A binder to this site on a dinitrogenase iron-molybdenum cofactor biosynthesis domain-containing protein faced a mixed chemical problem. Acidic and basic side chains lay among small hydrophobic patches and a glycine-rich loop, spread over strands, loops and a helix. The binder was a 122-residue nanobody. All complex structures were predicted, and all effects on binding were inferred from those predictions rather than measured.

Target sequence: MKKAAVALDGGVVSEHFGRTREFLFVTIEDGKETKRELLAPPGGEHVPGLFPNWVKSMGADTVVAGGMGAQAKNLFRSFGIEICTVPPMDAESAVKALLSGSLESVDKECDHGHGRTCGK

Starting nanobody: QVQLVESGGGLVQPGGSLRLSCAASGFTISNFYMGWYRQAPGKQRELVARFKIGRGAYYADSVKGRFTISGDNAKNTVYLQMNSLKPEDTAVYYCNALNLRTYTPGGTNEYWGQGTQVTVSS

In silico complex, binder last:
Amino acid sequence: MKKAAVALDGGVVSEHFGRTREFLFVTIEDGKETKRELLAPPGGEHVPGLFPNWVKSMGADTVVAGGMGAQAKNLFRSFGIEICTVPPMDAESAVKALLSGSLESVDKECDHGHGRTCGK
Amino acid sequence: QVQLVESGGGLVQPGGSLRLSCAASGFTISNFYMGWYRQAPGKQRELVARFKIGRGAYYADSVKGRFTISGDNAKNTVYLQMNSLKPEDTAVYYCNALNLRTYTPGGTNEYWGQGTQVTVSS
């Protein structure tokens, strides 16, 4: 069982993790979606570590966003949560790509410099 | 039964305007994330605009400032106002509805209209 947290603004993957208004949590079993839950994050303020700790507490293995600051990235790395950075895309398109193994991270700063498949 | 029916497409000269309509039945549009996609010949379908009534809207960079998505709850209808049209806007435009709040077995959280053709040509 795997769980992905998709940061959303207006139904589209959020470009700014720290200002995300809704998260779509998708539970994946045997490559198929078995549950989804759309939740507002706690507080809604810029409290250091609040969103990454909450995402961890929800049991996510992967977080999907358009971008996030270094503090959030460091926390996710320390939690062993995969960071998937994507261009603006519809929530359902992101979910479908996760389920099919075709969602690619475009994060050029850290690990690879090339896209990698998310949610493995 | 959920249904989305687009209308308002047509032939228009560059710089012109069109207003697309998407009449929805079988659900209430204020409960869904409503949006527009387009697909030009030989290209991938792309998201143009997305919103939920009462919330901010997303627009693709290529249409920002020229297109406006809106909704009329009384008519259960979503609109796309397209101004300053360019030949590059030529495509079939599709209305789309997403239910992101709860899981629905079988993947029926997404609904599509049949599309309406927009052609921008001199």

Residues are numbered sequentially along each chain, not by an antibody scheme. Each mutant was built on the working design, the best up to that point, and mutated positions always belong to the nanobody.

## Mutant 1: position 50

Lysine was put in place of Arg50, a CDR2 residue that lay against target Val12 and formed a salt bridge with Asp90. Under this mutation, predicted binding was much worse, and no reliable complex emerged. Lysine kept the charge, so arginine's longer reach and broad, hydrogen-bonding guanidinium group probably mattered.

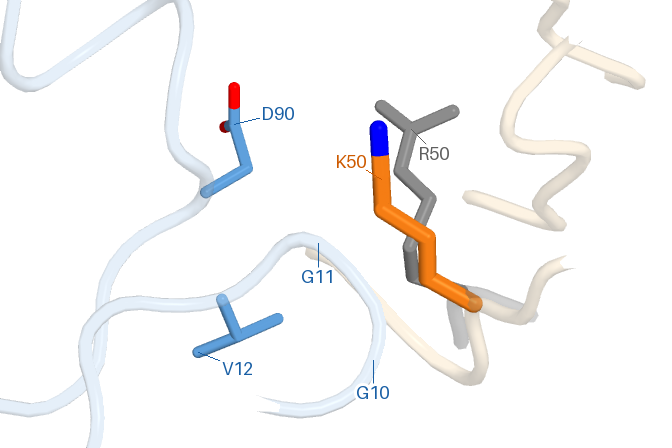
Lysine in place of Arg50 near target Gly10, Gly11, Val12 and Asp90, with the old side chain gray, the new one orange and target residues blue. The close-ups each come from a single predicted structure, whose polar contacts are dashed; a bond that most other predictions lack is treated as absent in the text.

## Mutant 2: position 53

Leucine was put in place of Ile53, which sat in CDR2 without consistently touching the target. Per the model, binding moved neither up nor down appreciably. Leucine made no consistent contact either, as seemed reasonable for an exchange of isomers away from the interface. The starting design was retained.

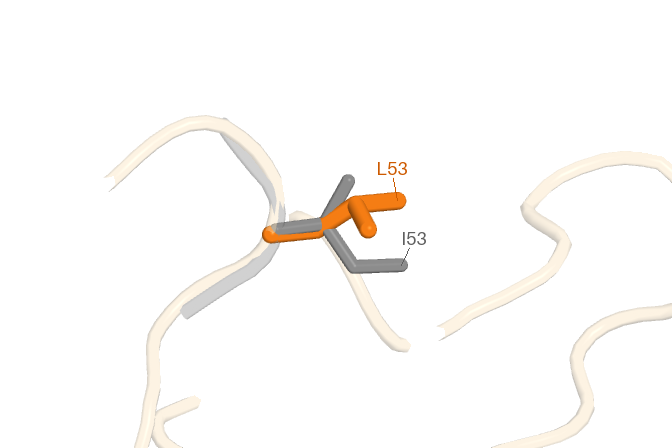
Leucine in place of Ile53, with no target residue near enough to be drawn.

## Mutant 3: position 33

This mutant had leucine in place of Tyr33, a CDR1 residue that rested on target Gly10, Gly11 and Leu38 and hydrogen-bonded to Glu22. Its predicted affinity fell sharply, and it could not be placed reliably on the target. Leucine presumably lacked both a flat ring to cover the glycines and a hydroxyl for the carboxylate.

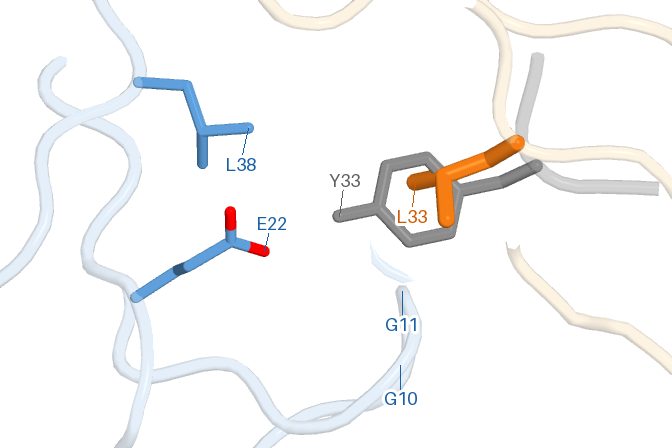
Leucine in place of Tyr33 beside target Gly10, Gly11, Glu22 and Leu38.

## Mutant 4: positions 58, 103 and 110

Asparagine was put in place of Tyr58 in CDR2, and arginines in place of Tyr103 and Glu110 in CDR3. Tyr58 had touched target Val12 and Pro88, while Tyr103 lay along Glu33, Thr34 and Lys35, hydrogen-bonding to the Glu33 backbone. Glu110 had contacted Glu92 and paired with Lys96, though close to the like-charged Asp90.

Swapped into the working design, these mutations severely impaired modelled binding and left the pose unresolved. Losing two aromatic contacts and reversing a charge beside Lys96 could each have contributed.

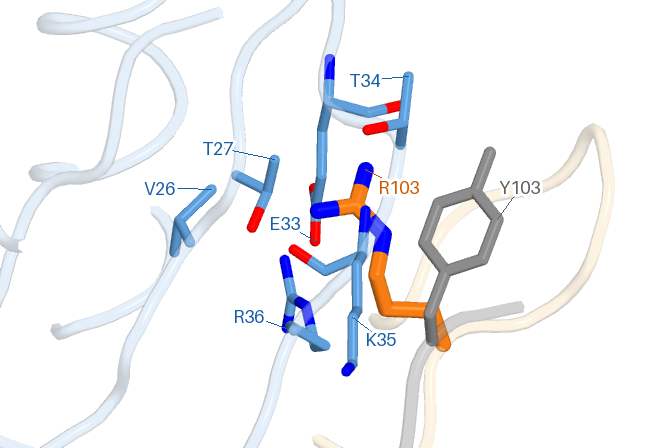
Arginine in place of Tyr103, overlaid on the earlier pose near target Glu33, Thr34, Lys35 and Arg36.

## Mutant 5: positions 31 and 57

Aspartate was put in place of Asn31 in CDR1, and histidine in place of Ala57 in CDR2. Neither original residue had a persistent target contact. Predicted binding was better than that of the working design, and both mutations were carried forward. Asp31 stayed clear of the target and His57 only grazed Gly10, so the contacts did not explain the gain or assign it to either mutation.

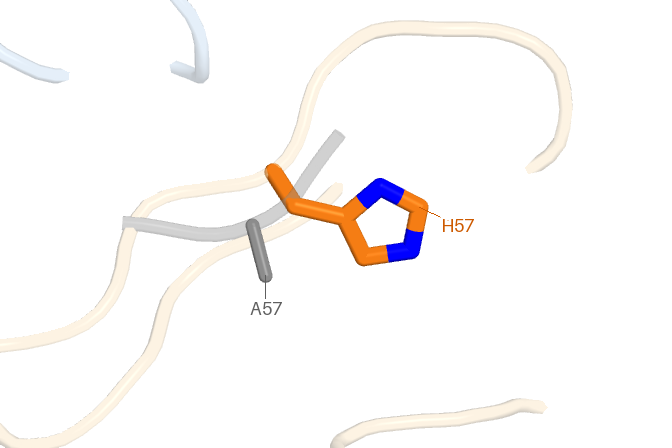
Histidine in place of Ala57, with no target residue close enough to be shown.

## Mutant 6: position 103

Glutamate was put in place of Tyr103, which now lay along target Glu33 through Arg36 and kept its bond to the Glu33 backbone. Of the two designs, the mutant was expected to bind far more weakly, and it gave no dependable pose. Loss of the ring's broad packing surface was a likely cause, perhaps compounded by a negative charge near Glu33.

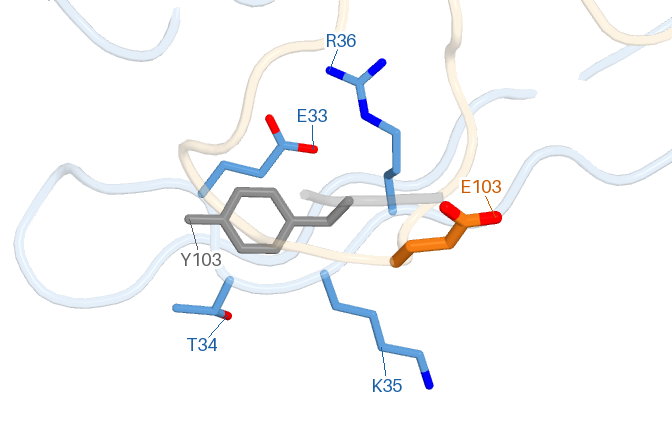
Glutamate in place of Tyr103, overlaid on the earlier pose beside target Glu33, Thr34, Lys35 and Arg36.

## Mutant 7: positions 99 and 101

Two CDR3 mutations put glutamate in place of Asn99 and tryptophan in place of Arg101. Asn99 had made a backbone hydrogen bond to target Arg36, and Arg101 had brushed Arg36, Glu37 and Leu38. Under these mutations, computed binding was much worse, with no convincing complex. The added acid or the bulky indole may have disturbed the loop's fit against this strand.

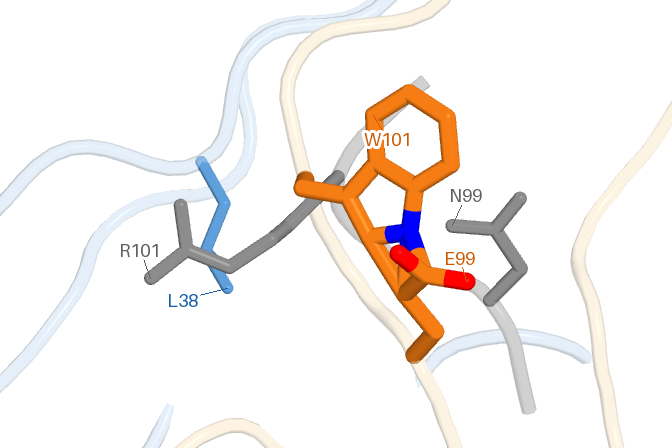
Tryptophan in place of Arg101 and glutamate in place of Asn99, near target Leu38.

## Mutant 8: positions 58 and 99

Glutamate was put in place of Tyr58, which touched target Val12, and aspartate in place of Asn99, the backbone partner of Arg36. Per the model, binding moved steeply downward and the pose became uncertain. A carboxylate would poorly replace a ring against valine, and two extra acids may have suited this partly acidic site badly, but neither mutation was tested alone.

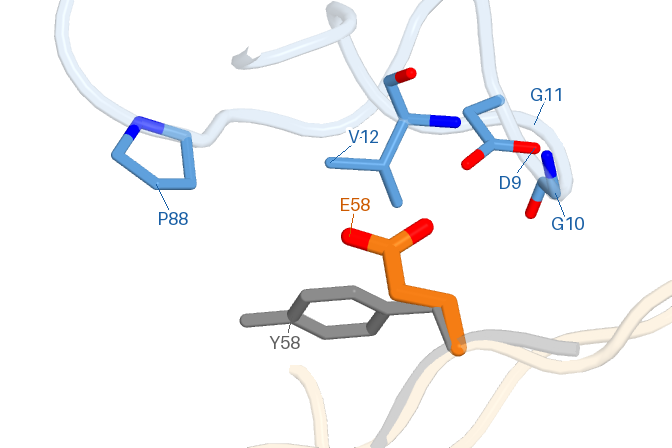
Glutamate in place of Tyr58, overlaid on the earlier pose near target Asp9, Gly10, Gly11, Val12 and Pro88.

## Mutant 9: position 109

Histidine was put in place of Asn109, a CDR3 residue that leaned on target Arg36. For this mutant predicted affinity rose, and it became the working design. His109 touched the same arginine. Its ring may have offered a broader surface to that side chain, although no new partner appeared.

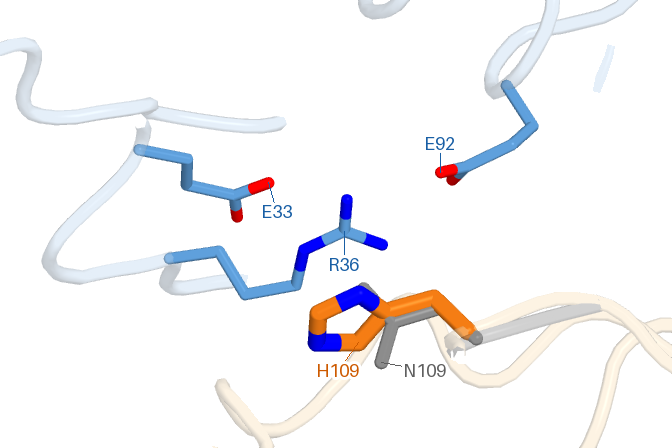
Histidine in place of Asn109 near target Glu33, Arg36 and Glu92.

## Mutant 10: position 110

Proline was put in place of Glu110, which contacted target Glu92 and formed a salt bridge with Lys96. Swapped into the working design, it greatly impaired predicted binding, and no trustworthy pose remained. Removing the ion pair while constraining the backbone next to His109 may have unsettled this particular arrangement of CDR3.

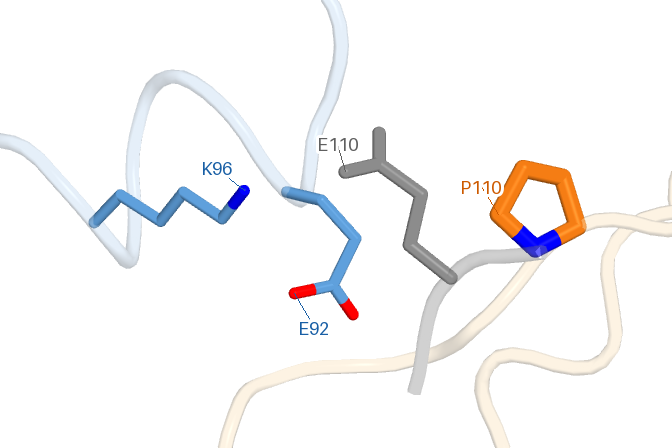
Proline in place of Glu110 near target Glu92 and Lys96.

## Mutant 11: positions 32, 53 and 109

Leucines were put in place of Phe32 (CDR1) and Ile53, neither in regular contact with the target, and asparagine in place of His109, which lay against Arg36. Modelled binding was worse than that of the working design. Asn109 still touched Arg36, and both leucines stayed off the target. Undoing the gain of mutant 9 was a plausible explanation, though an indirect effect of the leucines remained possible.

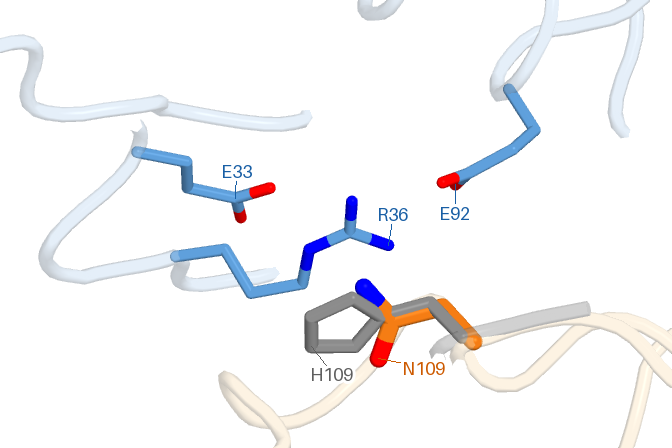
Asparagine in place of His109 near target Glu33, Arg36 and Glu92.

## Mutant 12: positions 32, 53 and 110

The same leucines in place of the noncontacting Phe32 and Ile53 were combined with proline in place of Glu110, the partner of target Glu92 and Lys96. Against the working design, this mutant was predicted to bind far more weakly, and it lacked a settled pose. As in mutant 10, Pro110 followed His109, and the leucines apparently did not compensate.

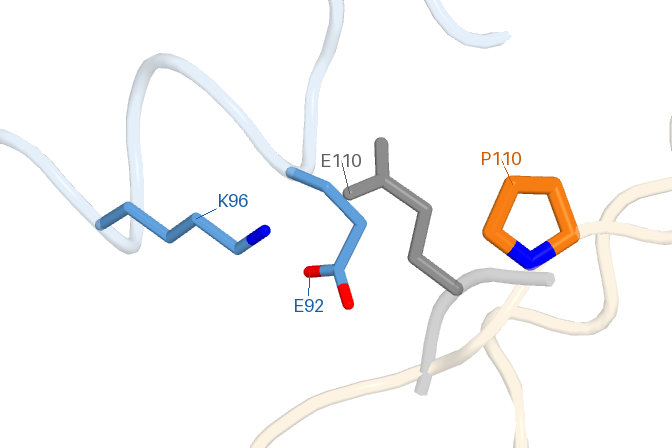
Proline in place of Glu110, shown with target Glu92 and Lys96.

## Mutant 13: position 103

Asparagine was put in place of Tyr103, which lay along target Glu33, Thr34 and Lys35 and bonded to the Glu33 backbone. Under this mutation, predicted binding was much worse. Asn103 only skimmed Arg36, and the backbone bond from nanobody Asn99 to Arg36 disappeared. New contacts of nanobody Arg50 with Val12 and Tyr58 with Pro88 did not offset this. Since neutral and acidic replacements both fared badly, the missing ring seemed more important than charge.

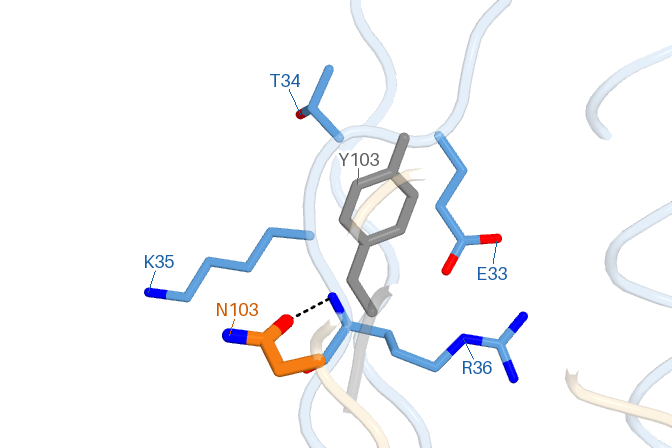
Asparagine in place of Tyr103 beside target Glu33, Thr34, Lys35 and Arg36.

## Mutant 14: positions 53, 109 and 110

This mutant had leucine in place of Ile53, asparagine in place of His109 and proline in place of Glu110. Ile53 had no regular partner, His109 touched target Arg36, and Glu110 contacted Glu92 and paired with Lys96. Per the model, binding moved sharply upward, and all three mutations entered the working design.

The nanobody shifted on the target. Leu53 and Asn109 made no lasting contact, and Pro110 only grazed Glu92. Framework Tyr37 gained a hydrogen bond to Glu92, while Arg50 settled against Gly10 and bonded to the Gly11 backbone. Target Asp90 lost its salt bridge with Arg50 and its contact with framework Leu47, and the bond between Asn99 and target Arg36 was also lost.

The gain thus seemed to come from the new pose, perhaps helped by removing an acid near Glu92. Proline had fared badly twice beside His109, suggesting that its effect depended on its neighbour, though no single mutation could be credited.

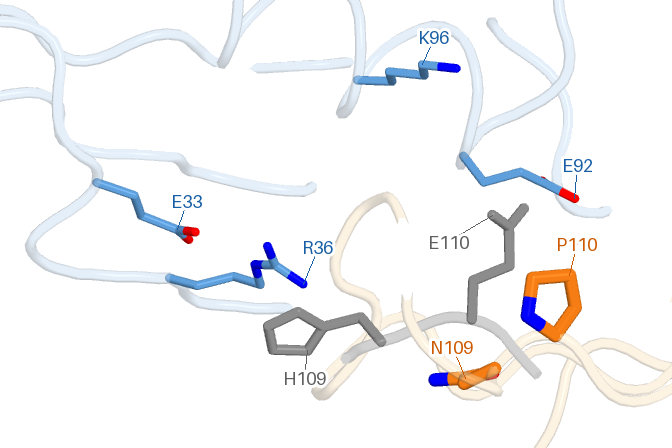
Proline in place of Glu110 and asparagine in place of His109, near target Glu33, Arg36, Glu92 and Lys96.

## Mutant 15: positions 33 and 55

Leucine was put in place of Tyr33, and tryptophan in place of Arg55 in CDR2. Tyr33 had covered target Gly10 and Gly11 and hydrogen-bonded to Glu22. Arg55 had lain against Arg21, formed a salt bridge with Glu22 and shared a main-chain hydrogen bond with Gly10. Predicted affinity fell steeply, with no credible pose. Glu22 stood to lose two polar partners, but Leu33 had already been damaging alone, so tryptophan's share was unclear.

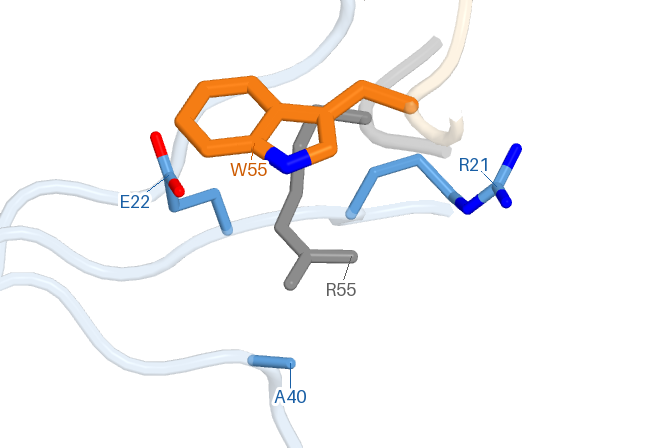
Tryptophan in place of Arg55, overlaid on the earlier pose near target Arg21, Glu22 and Ala40.

## Mutant 16: positions 55, 56 and 105

Glycine was put in place of Arg55, proline in place of Gly56 and glycine in place of Pro105. Arg55 had engaged target Gly10, Arg21 and Glu22, its neighbour Gly56 had brushed Asp9, Gly10 and Arg21, and Pro105 in CDR3 had rested on Lys96. Swapped into the working design, these mutations badly impaired computed binding and left no reliable complex. Removing the salt bridge to Glu22 and altering backbone freedom in two loops were plausible but inseparable causes.

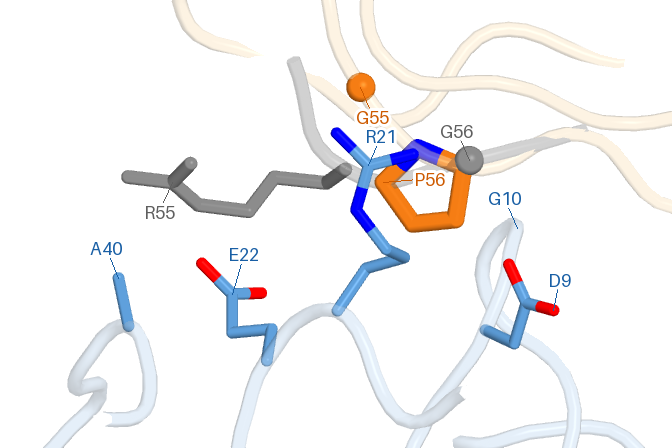
Glycine in place of Arg55 and proline in place of Gly56, overlaid on the earlier pose near target Asp9, Gly10, Arg21, Glu22 and Ala40.

## The resulting design and the target's preferences

Mutant 14 was best overall, with a confidently modelled interface and far better predicted binding than the starting nanobody. It differed from the start by Asp31, Leu53, His57 and Pro110, position 109 having returned to asparagine.

Final nanobody: QVQLVESGGGLVQPGGSLRLSCAASGFTISDFYMGWYRQAPGKQRELVARFKLGRGHYYADSVKGRFTISGDNAKNTVYLQMNSLKPEDTAVYYCNALNLRTYTPGGTNPYWGQGTQVTVSS

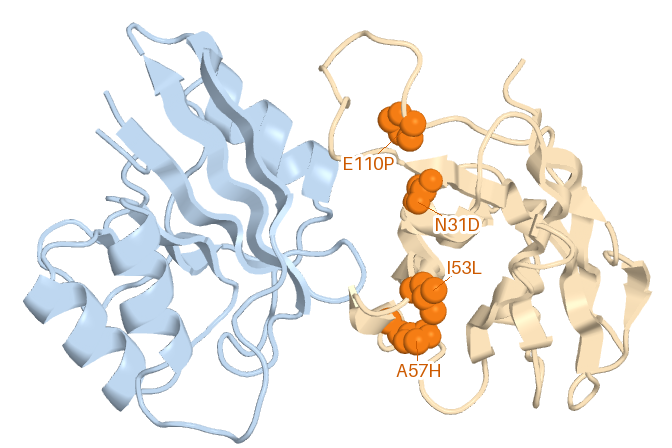
The final complex, with the target pale blue, the nanobody pale orange and side chains that differ from the start as orange spheres.

The predictions favored polar partners for the target's acids and broad side chains over its glycine loop. Target Glu22 was held by nanobody Tyr33, Lys52 and Arg55. Arg50 paired with Glu92, and Tyr37 hydrogen-bonded to both Asp90 and Glu92. Tyr33 and Arg50 covered Gly10 and Gly11, while Tyr58 lay on Gly10 and Val12.

In CDR3, the models favored nonpolar packing with backbone hydrogen bonds. Leu100 met target Leu24, Leu38 and Ala91, Leu98 met Glu92, Tyr103 met Glu92 and Val95, and Pro105 met Lys96. Leu100, Arg101 and Tyr103 each made a backbone hydrogen bond to target Arg36.

Single mutations argued most clearly for keeping tyrosine at 33, arginine at 50 and tyrosine at 103, and for avoiding leucine, lysine and smaller polar residues there, respectively. Support for Arg55 and Tyr58 came only from contacts and combined mutations. The salt bridge to Lys96 was dispensable in the shifted pose, but the predictions favored Pro110 only together with Asn109 and Leu53, and disfavored it beside His109.